# Editing a minibinder against a Leptospiraceae thioesterase domain protein

The target was a thioesterase domain-containing protein from Leptospiraceae, possibly a single domain of it. Its site spanned strands and loops, with a hydrophobic patch alongside lysines and acidic residues.

Target sequence: MTVLELLYHNVPMDLFTLKENCSLVEQAQNLIDQCHPGATNMKVLNLTAEISEADIPYSQSNRALHGFMHGGCFFSVGDTLTSIMAFFHVENEKERTFTMDASIRYLRPVRTETVRAKARLVQKKGKLLEYVCDFFNEENKRTAQAKYKYAIAEPR

Starting binder, a 69-residue design with three helices: SDEELRSRIFSTALRSYYEEGIDEETSVEIASEYVESEDEDDGDSSVSFSKEEFERYTKEFRLLLESLQ

Structure prediction before any mutation:
């Protein structure tokens, strides 16, 4: 299956408006803008099975009460990038991805800057997929690090 | 301990089985991979499961599921 076909097989397309004749990145961005992660203001830069990247510009939609970028924003962006990356490992129409575990550590606050998210596949072990997503401020200092673990299997 | 390991395997496998609808053998497979991953996160890469251990846990998991009916 092509990468776009994998995206379409893993997302319930009756809930979304699709673009025609667009790249994987363009369609992923379109889908993101129509659901929860759109509130993060994330902008997808690239998506592959091994790495993905996005920018997170500071905005009203991702601001926490104390004025800094919300910690939940980092978690949501990492979850979104790595869940799409996990779709690339689905081998047939019966397989589904599901989250086994996720965690995040917050290292530096962010205010009014753009954050760069960088996600990578760390390990594929049988049916288990492990990812790390690092977040960097404009000075290239890590502001957070998240880990995501997925399994791929066929439901009964 | 072996009992603690078994407990971790079965709690994880039960989640896959009942919440995600994954069959018994696959649920135990995912659970073993997840337990290895948890131990690696804690710096313990010595935990691994032989084919014989996997088969034993799968058999025991089936017995557990039967007892829950």

All structures and effects described here were computed by prediction, and none was measured. Below, residues numbered up to 69 are the binder's, and those from 98 upward are the target's.

## Mutant 1: glutamate in place of Ile22, methionine in place of Tyr34, tyrosine in place of Glu36

Loop residue Ile22 rested against the target's Phe98 and Ala153. In helix 2, Tyr34 touched Met100 and Lys149 and hydrogen-bonded to Asp101, while Glu36 paired with Lys125. The mutant was predicted to be strongly deleterious. No reliable pose emerged, though a charge beside the hydrophobic patch may have contributed.

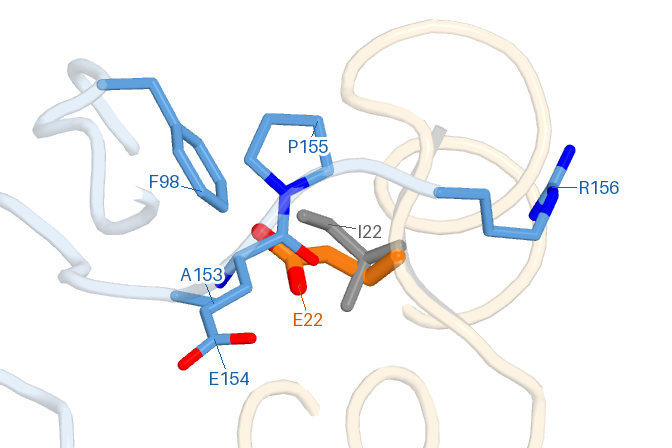
Glutamate (orange) in place of Ile22 (gray), overlaid on the earlier pose near target Phe98 and Ala153 (blue). Here and below, any dashes link polar atoms that lie close in one sampled model; the description keeps to bonds found in a majority of the models.

## Mutant 2: arginine in place of Glu20, phenylalanine in place of Tyr34, glutamate in place of Lys51

Glu20 in helix 1 lay against Phe98, Tyr34 bonded to Asp101, and Lys51 in helix 3 had no lasting contact. This set came out far behind in the prediction. Without a trustworthy pose, contacts could not distinguish the two charge reversals from the lost hydroxyl as causes.

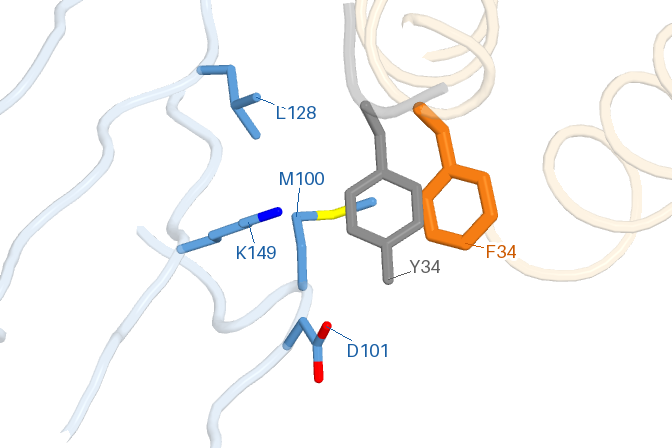
Phenylalanine in place of Tyr34, overlaid on the earlier pose near target Met100 and Asp101.

## Mutant 3: leucine in place of Glu33, arginine in place of Glu40, leucine in place of Phe54

In helix 2, Glu33 touched Lys125, Gly126 and Leu128 and hydrogen-bonded to the target's backbone. Glu40 paired with Lys125 but sat near the like-charged Glu130. Phe54 in helix 3 lacked a persistent contact.

Together the edits were predicted to stabilize the complex, and this became the working design. Leu33 kept the packing without the hydrogen bonds, and Arg40 formed a salt bridge with Glu130. Turning repulsion into attraction plausibly helped, although no edit was isolated.

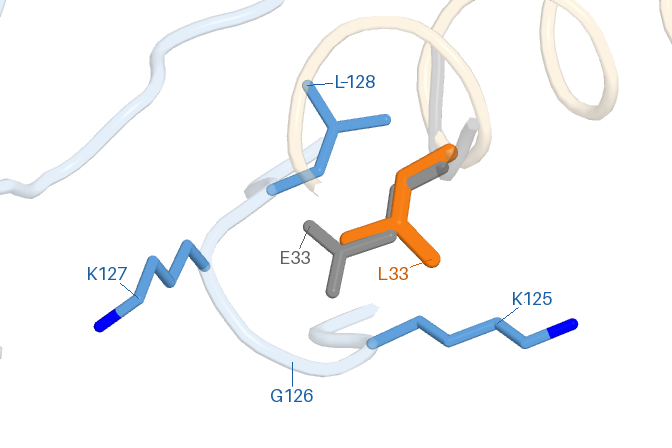
Leucine in place of Glu33, with target Lys125 through Leu128.

## Mutant 4: glutamate in place of Asp23, aspartate in place of Glu38, glutamine in place of Arg40

Loop residue Asp23 touched Arg156, Glu38 in helix 2 lay near Asp101, and Arg40 paired with Glu130. The edits were expected to reduce affinity sharply. Glu23 only grazed Arg156, Asp38 remained near Asp101, and Gln40 brushed Gln123 and Lys125. The missing salt bridge was one likely cost.

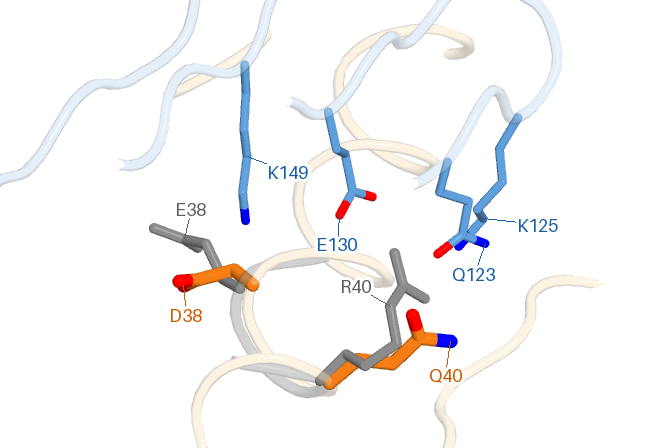
Glutamine in place of Arg40 and aspartate in place of Glu38, with target Lys125, Glu130 and Lys149.

## Mutant 5: valine in place of Ser16, proline in place of Glu24

Ser16 in helix 1 scarcely reached Phe98 and Met100, and Glu24 in helix 2 had no regular target partner. The pair was predicted to be beneficial and joined the working design. Val16 packed against both hydrophobic residues, while Pro24 stayed off the target and Ser37 lost its bond to Glu130. Better nonpolar burial, a stiffer helix start, or both could explain the gain.

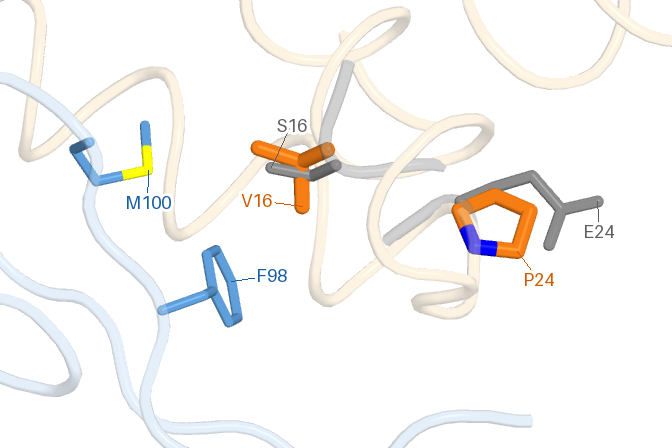
Valine in place of Ser16 and proline in place of Glu24, with target Phe98 and Met100.

## Mutant 6: asparagine in place of Ser50, lysine in place of Glu66

Neither loop residue Ser50 nor Glu66 in helix 3 engaged the target consistently. The edits were predicted to be neutral and were not kept. Their replacements also stayed off the interface, probably explaining the result.

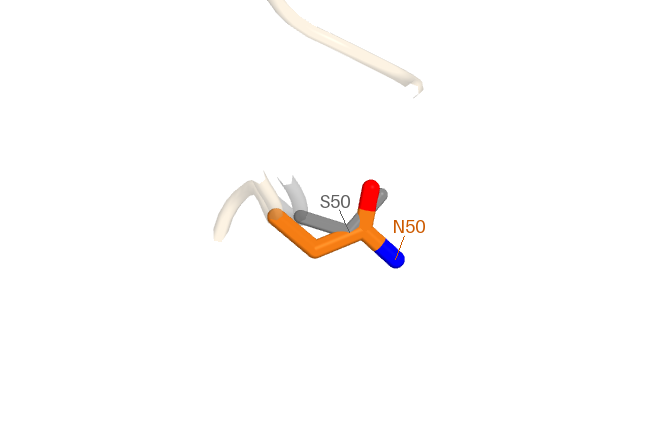
Asparagine in place of Ser50, with no target residue nearby.

## Mutant 7: asparagine in place of Arg15, leucine in place of Gly21, valine in place of Tyr34

Arg15 in helix 1 bonded to Met100's backbone, loop residue Gly21 bonded to Arg156's backbone, and Tyr34 spanned Met100, Asp101 and Lys149. The combination was predicted to be very harmful. Asn15 hardly reached Met100, Leu21 kept the backbone bond, and Val34 touched only Met100. Valine was probably too short to replace the ring, though the other edits may have contributed.

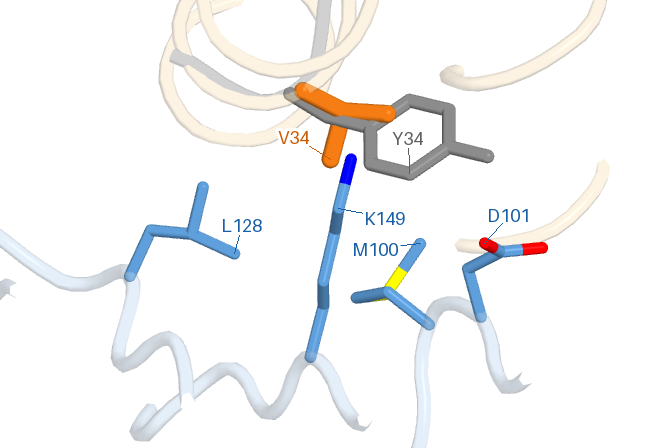
Valine in place of Tyr34, with target Met100, Asp101 and Lys149.

## Mutant 8: glutamine in place of Tyr17, arginine in place of Tyr34

Tyr17 in helix 1 leaned on Arg156, and Tyr34 covered Met100, Asp101 and Lys149. Replacing both was predicted to destabilize the complex severely. The binder could not be placed reliably, perhaps because it lost aromatic packing or brought a positive charge toward Lys149.

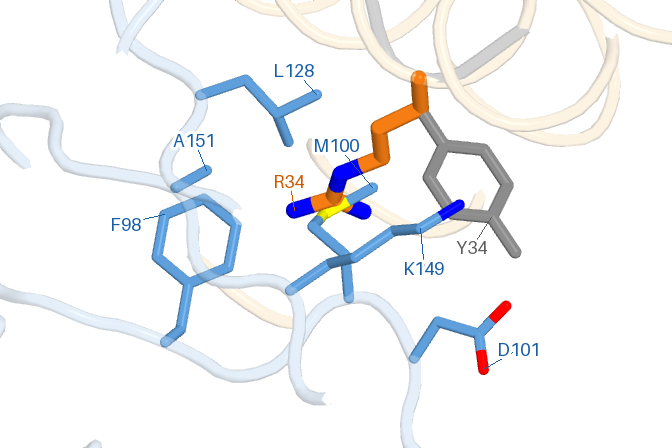
Arginine in place of Tyr34, overlaid on the earlier pose near target Met100, Asp101 and Lys149.

## Mutant 9: tyrosine in place of Arg15, phenylalanine in place of Tyr34, glutamine in place of Glu38

Arg15 bonded to Met100's backbone, and Tyr34 to Asp101, which also lay near Glu38. The edits were predicted to be harmless but were not adopted. Tyr15 grazed Thr99, Phe34 preserved the ring's packing, and Gln38 hydrogen-bonded to Lys149. This suggested that the ring at position 34 mattered more than its hydroxyl.

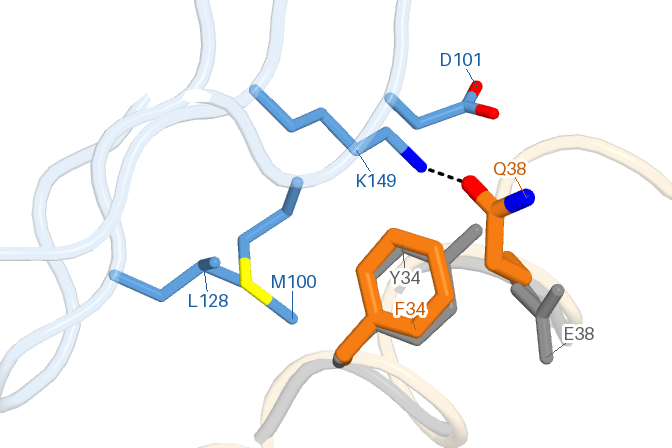
Phenylalanine in place of Tyr34 and glutamine in place of Glu38, with target Asp101 and Lys149.

## Mutant 10: tryptophan in place of Glu20, tyrosine in place of Leu33 and of Asp41

Glu20 touched Phe98, Leu33 lay against Lys125, Gly126 and Leu128, and Asp41 in helix 2 paired with Lys149. In the prediction, this mutant fell far behind. Trp20 spread across Phe98 to Met100, Tyr33 kept leucine's partners, and Tyr41 traded the salt bridge for contact with Lys147. The added bulk may have shifted the binder, since Val16 left Phe98, and Glu29 and Ile30 left Lys127.

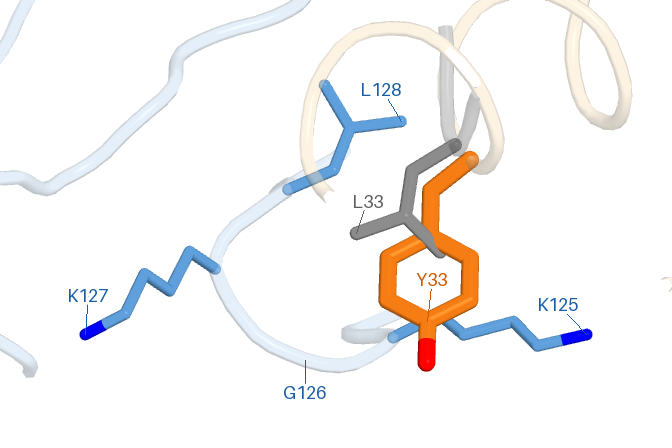
Tyrosine in place of Leu33, with target Lys125 through Leu128.

## Mutant 11: tyrosine in place of Arg15, leucine in place of Glu20

Arg15 held Met100's backbone, and Glu20 rested on Phe98. A large reduction in affinity was expected. Tyr15 made no lasting contact, and Leu20 touched Phe98 while Val16 lost it. Because Tyr15 had been tolerated in mutant 9, albeit with other edits, Leu20 was the likelier cause.

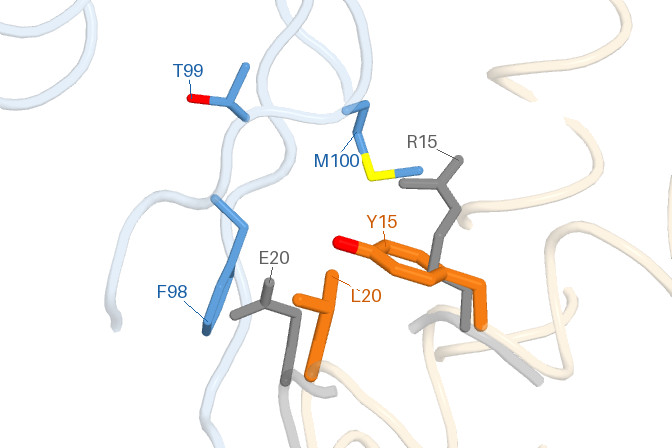
Leucine in place of Glu20 and tyrosine in place of Arg15, with target Phe98 through Met100.

## Mutant 12: isoleucine in place of Gly21, methionine in place of Thr26, leucine in place of Arg40

Gly21 bonded to Arg156, Thr26 in helix 2 touched Lys127, and Arg40 paired with Glu130. These edits were predicted to be highly deleterious. The pose was uncertain, leaving loop strain and loss of the salt bridge as conjectures.

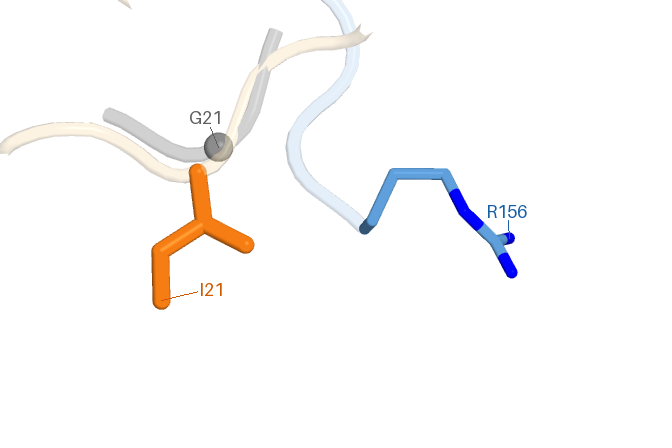
Isoleucine in place of Gly21, with target Arg156.

## Mutant 13: arginine in place of Tyr17, isoleucine in place of Thr26, lysine in place of Glu29

Tyr17 contacted Arg156, while Thr26 and Glu29 in helix 2 met Lys127. The prediction put this mutant far behind the working design. No dependable pose resulted, but Arg156 and Lys127 might have repelled the new positive charges.

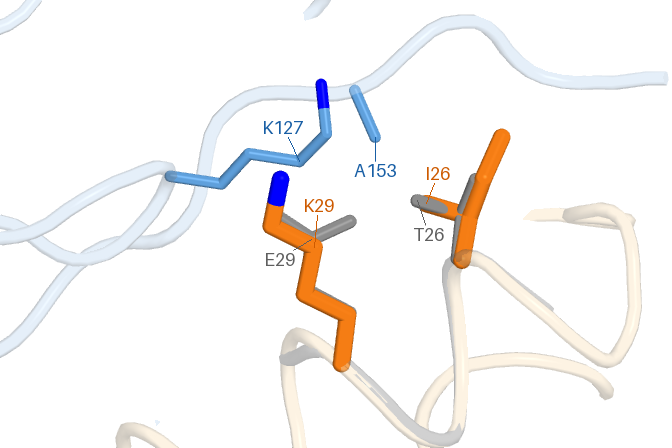
Isoleucine in place of Thr26 and lysine in place of Glu29, overlaid on the earlier pose near target Lys127.

## Mutant 14: leucine in place of Tyr57, isoleucine in place of Leu65

Both residues sat in helix 3 without sustained target contact. The edits, predicted to be neutral, were left out. Neither replacement engaged the target, consistent with a minor interface role for this helix.

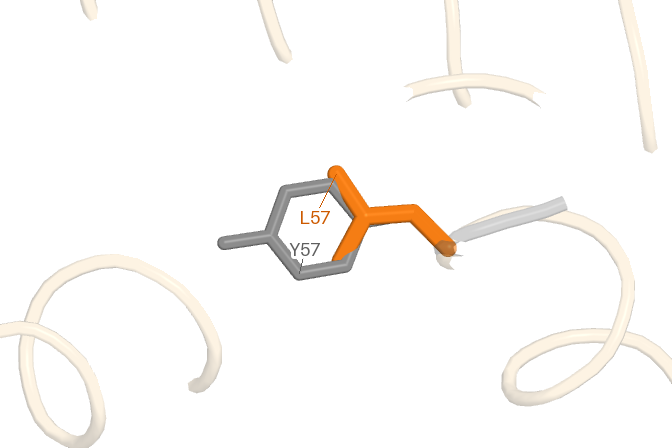
Leucine in place of Tyr57, with no target residue nearby.

## Mutant 15: glycine in place of Ser1, glutamine in place of Glu38

Terminal Ser1 had no regular partner, and Glu38 lay near Asp101. The mutant came out about level in the prediction and was set aside. Gly1 remained free and Gln38 only brushed Lys149, suggesting that the repulsion from Asp101 had cost little.

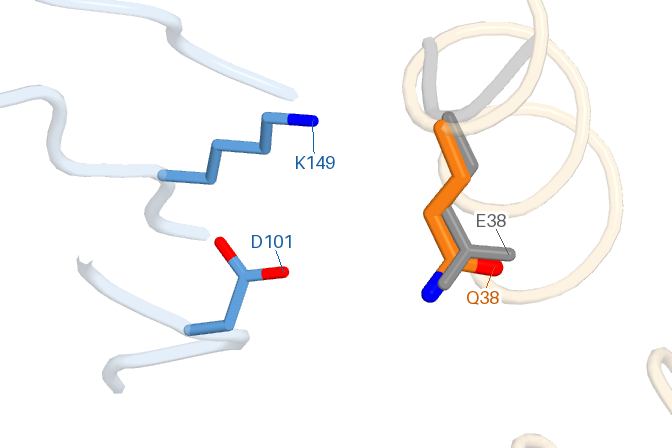
Glutamine in place of Glu38, with target Asp101 and Lys149.

## Mutant 16: alanine in place of Thr12, tyrosine in place of Arg15, phenylalanine in place of Tyr34

Thr12 in helix 1 grazed Met100, Arg15 bonded to that residue's backbone, and Tyr34 bonded to Asp101. The set was predicted to be harmless and was not retained. Ala12 still grazed Met100, Tyr15 touched Met100 and bonded to Thr99's backbone, and Phe34 kept its packing. The hydroxyl at position 34 again appeared dispensable.

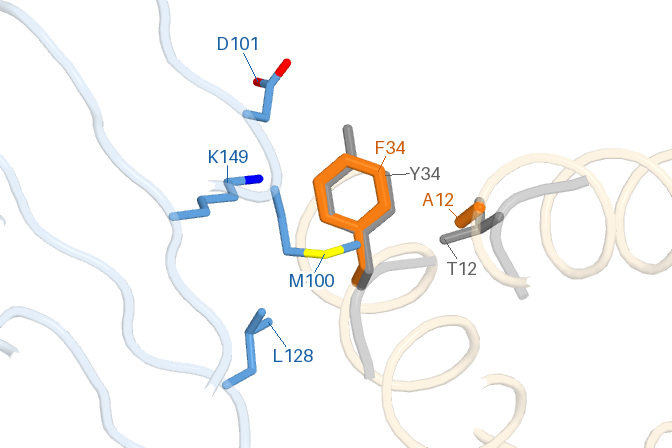
Phenylalanine in place of Tyr34 and alanine in place of Thr12, with target Met100 and Asp101.

## Mutant 17: leucine in place of Glu29, glutamine in place of Leu33, aspartate in place of Glu36

Glu29 met Lys127, Leu33 covered Lys125, Gly126 and Leu128, and Glu36 paired with Lys125. The edits were predicted to destabilize the complex greatly. No credible pose was available to explain this, though a polar residue at 33 and a shorter acid at 36 may have fitted poorly.

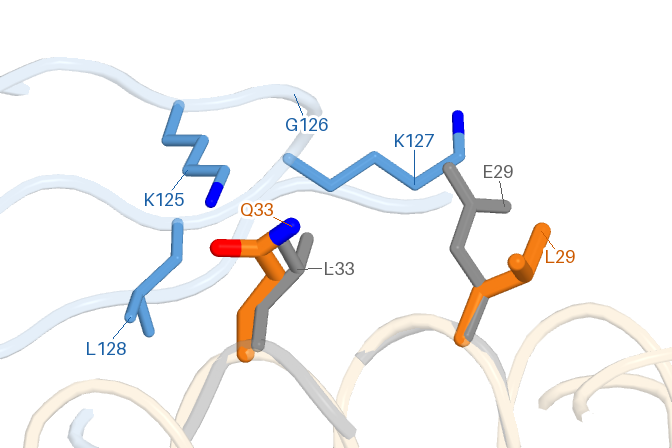
Glutamine in place of Leu33 and leucine in place of Glu29, overlaid on the earlier pose near target Lys125 through Leu128.

## The final design

Mutant 5 was the best overall and came out far ahead of the start in the prediction, with a confidently modelled interface. It carried Val16, Pro24, Leu33, Arg40 and Leu54.

Final sequence: SDEELRSRIFSTALRVYYEEGIDPETSVEIASLYVESEDRDDGDSSVSFSKEELERYTKEFRLLLESLQ

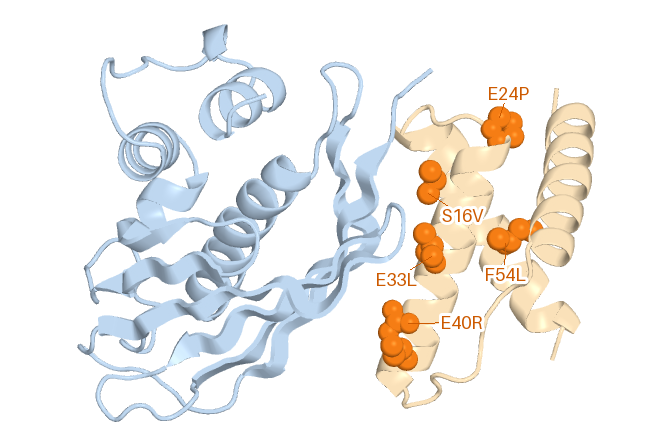
The final complex, with the target pale blue, the binder pale orange and the changed side chains as orange spheres.

## What this target wants from a binder

The predictions favored nonpolar cover for the target's Phe98 and Met100, supplied by the binder's Val16, Ile22 and Ile30. They also favored an aromatic ring at position 34, where phenylalanine was tolerated in two of three combinations, and leucine at 33 against Lys125, Gly126 and Leu128.

Around this core, the favored design matched charges: Glu36 with the target's Lys125, Arg40 with Glu130, and Asp41 with Lys149. Tyr17 and Gly21 held Arg156, Glu20 met Phe98, and Thr26 and Glu29 met Lys127.

Because edits came in groups, individual cautions remained inferences. The predictions disfavored every combination that removed the ring at 34, replaced Tyr17, Glu20, Gly21 or Arg40, put a charge at 22, or placed tyrosine or glutamine at 33. They left more freedom at position 15, for glutamine at 38, and at most tested positions in helix 3.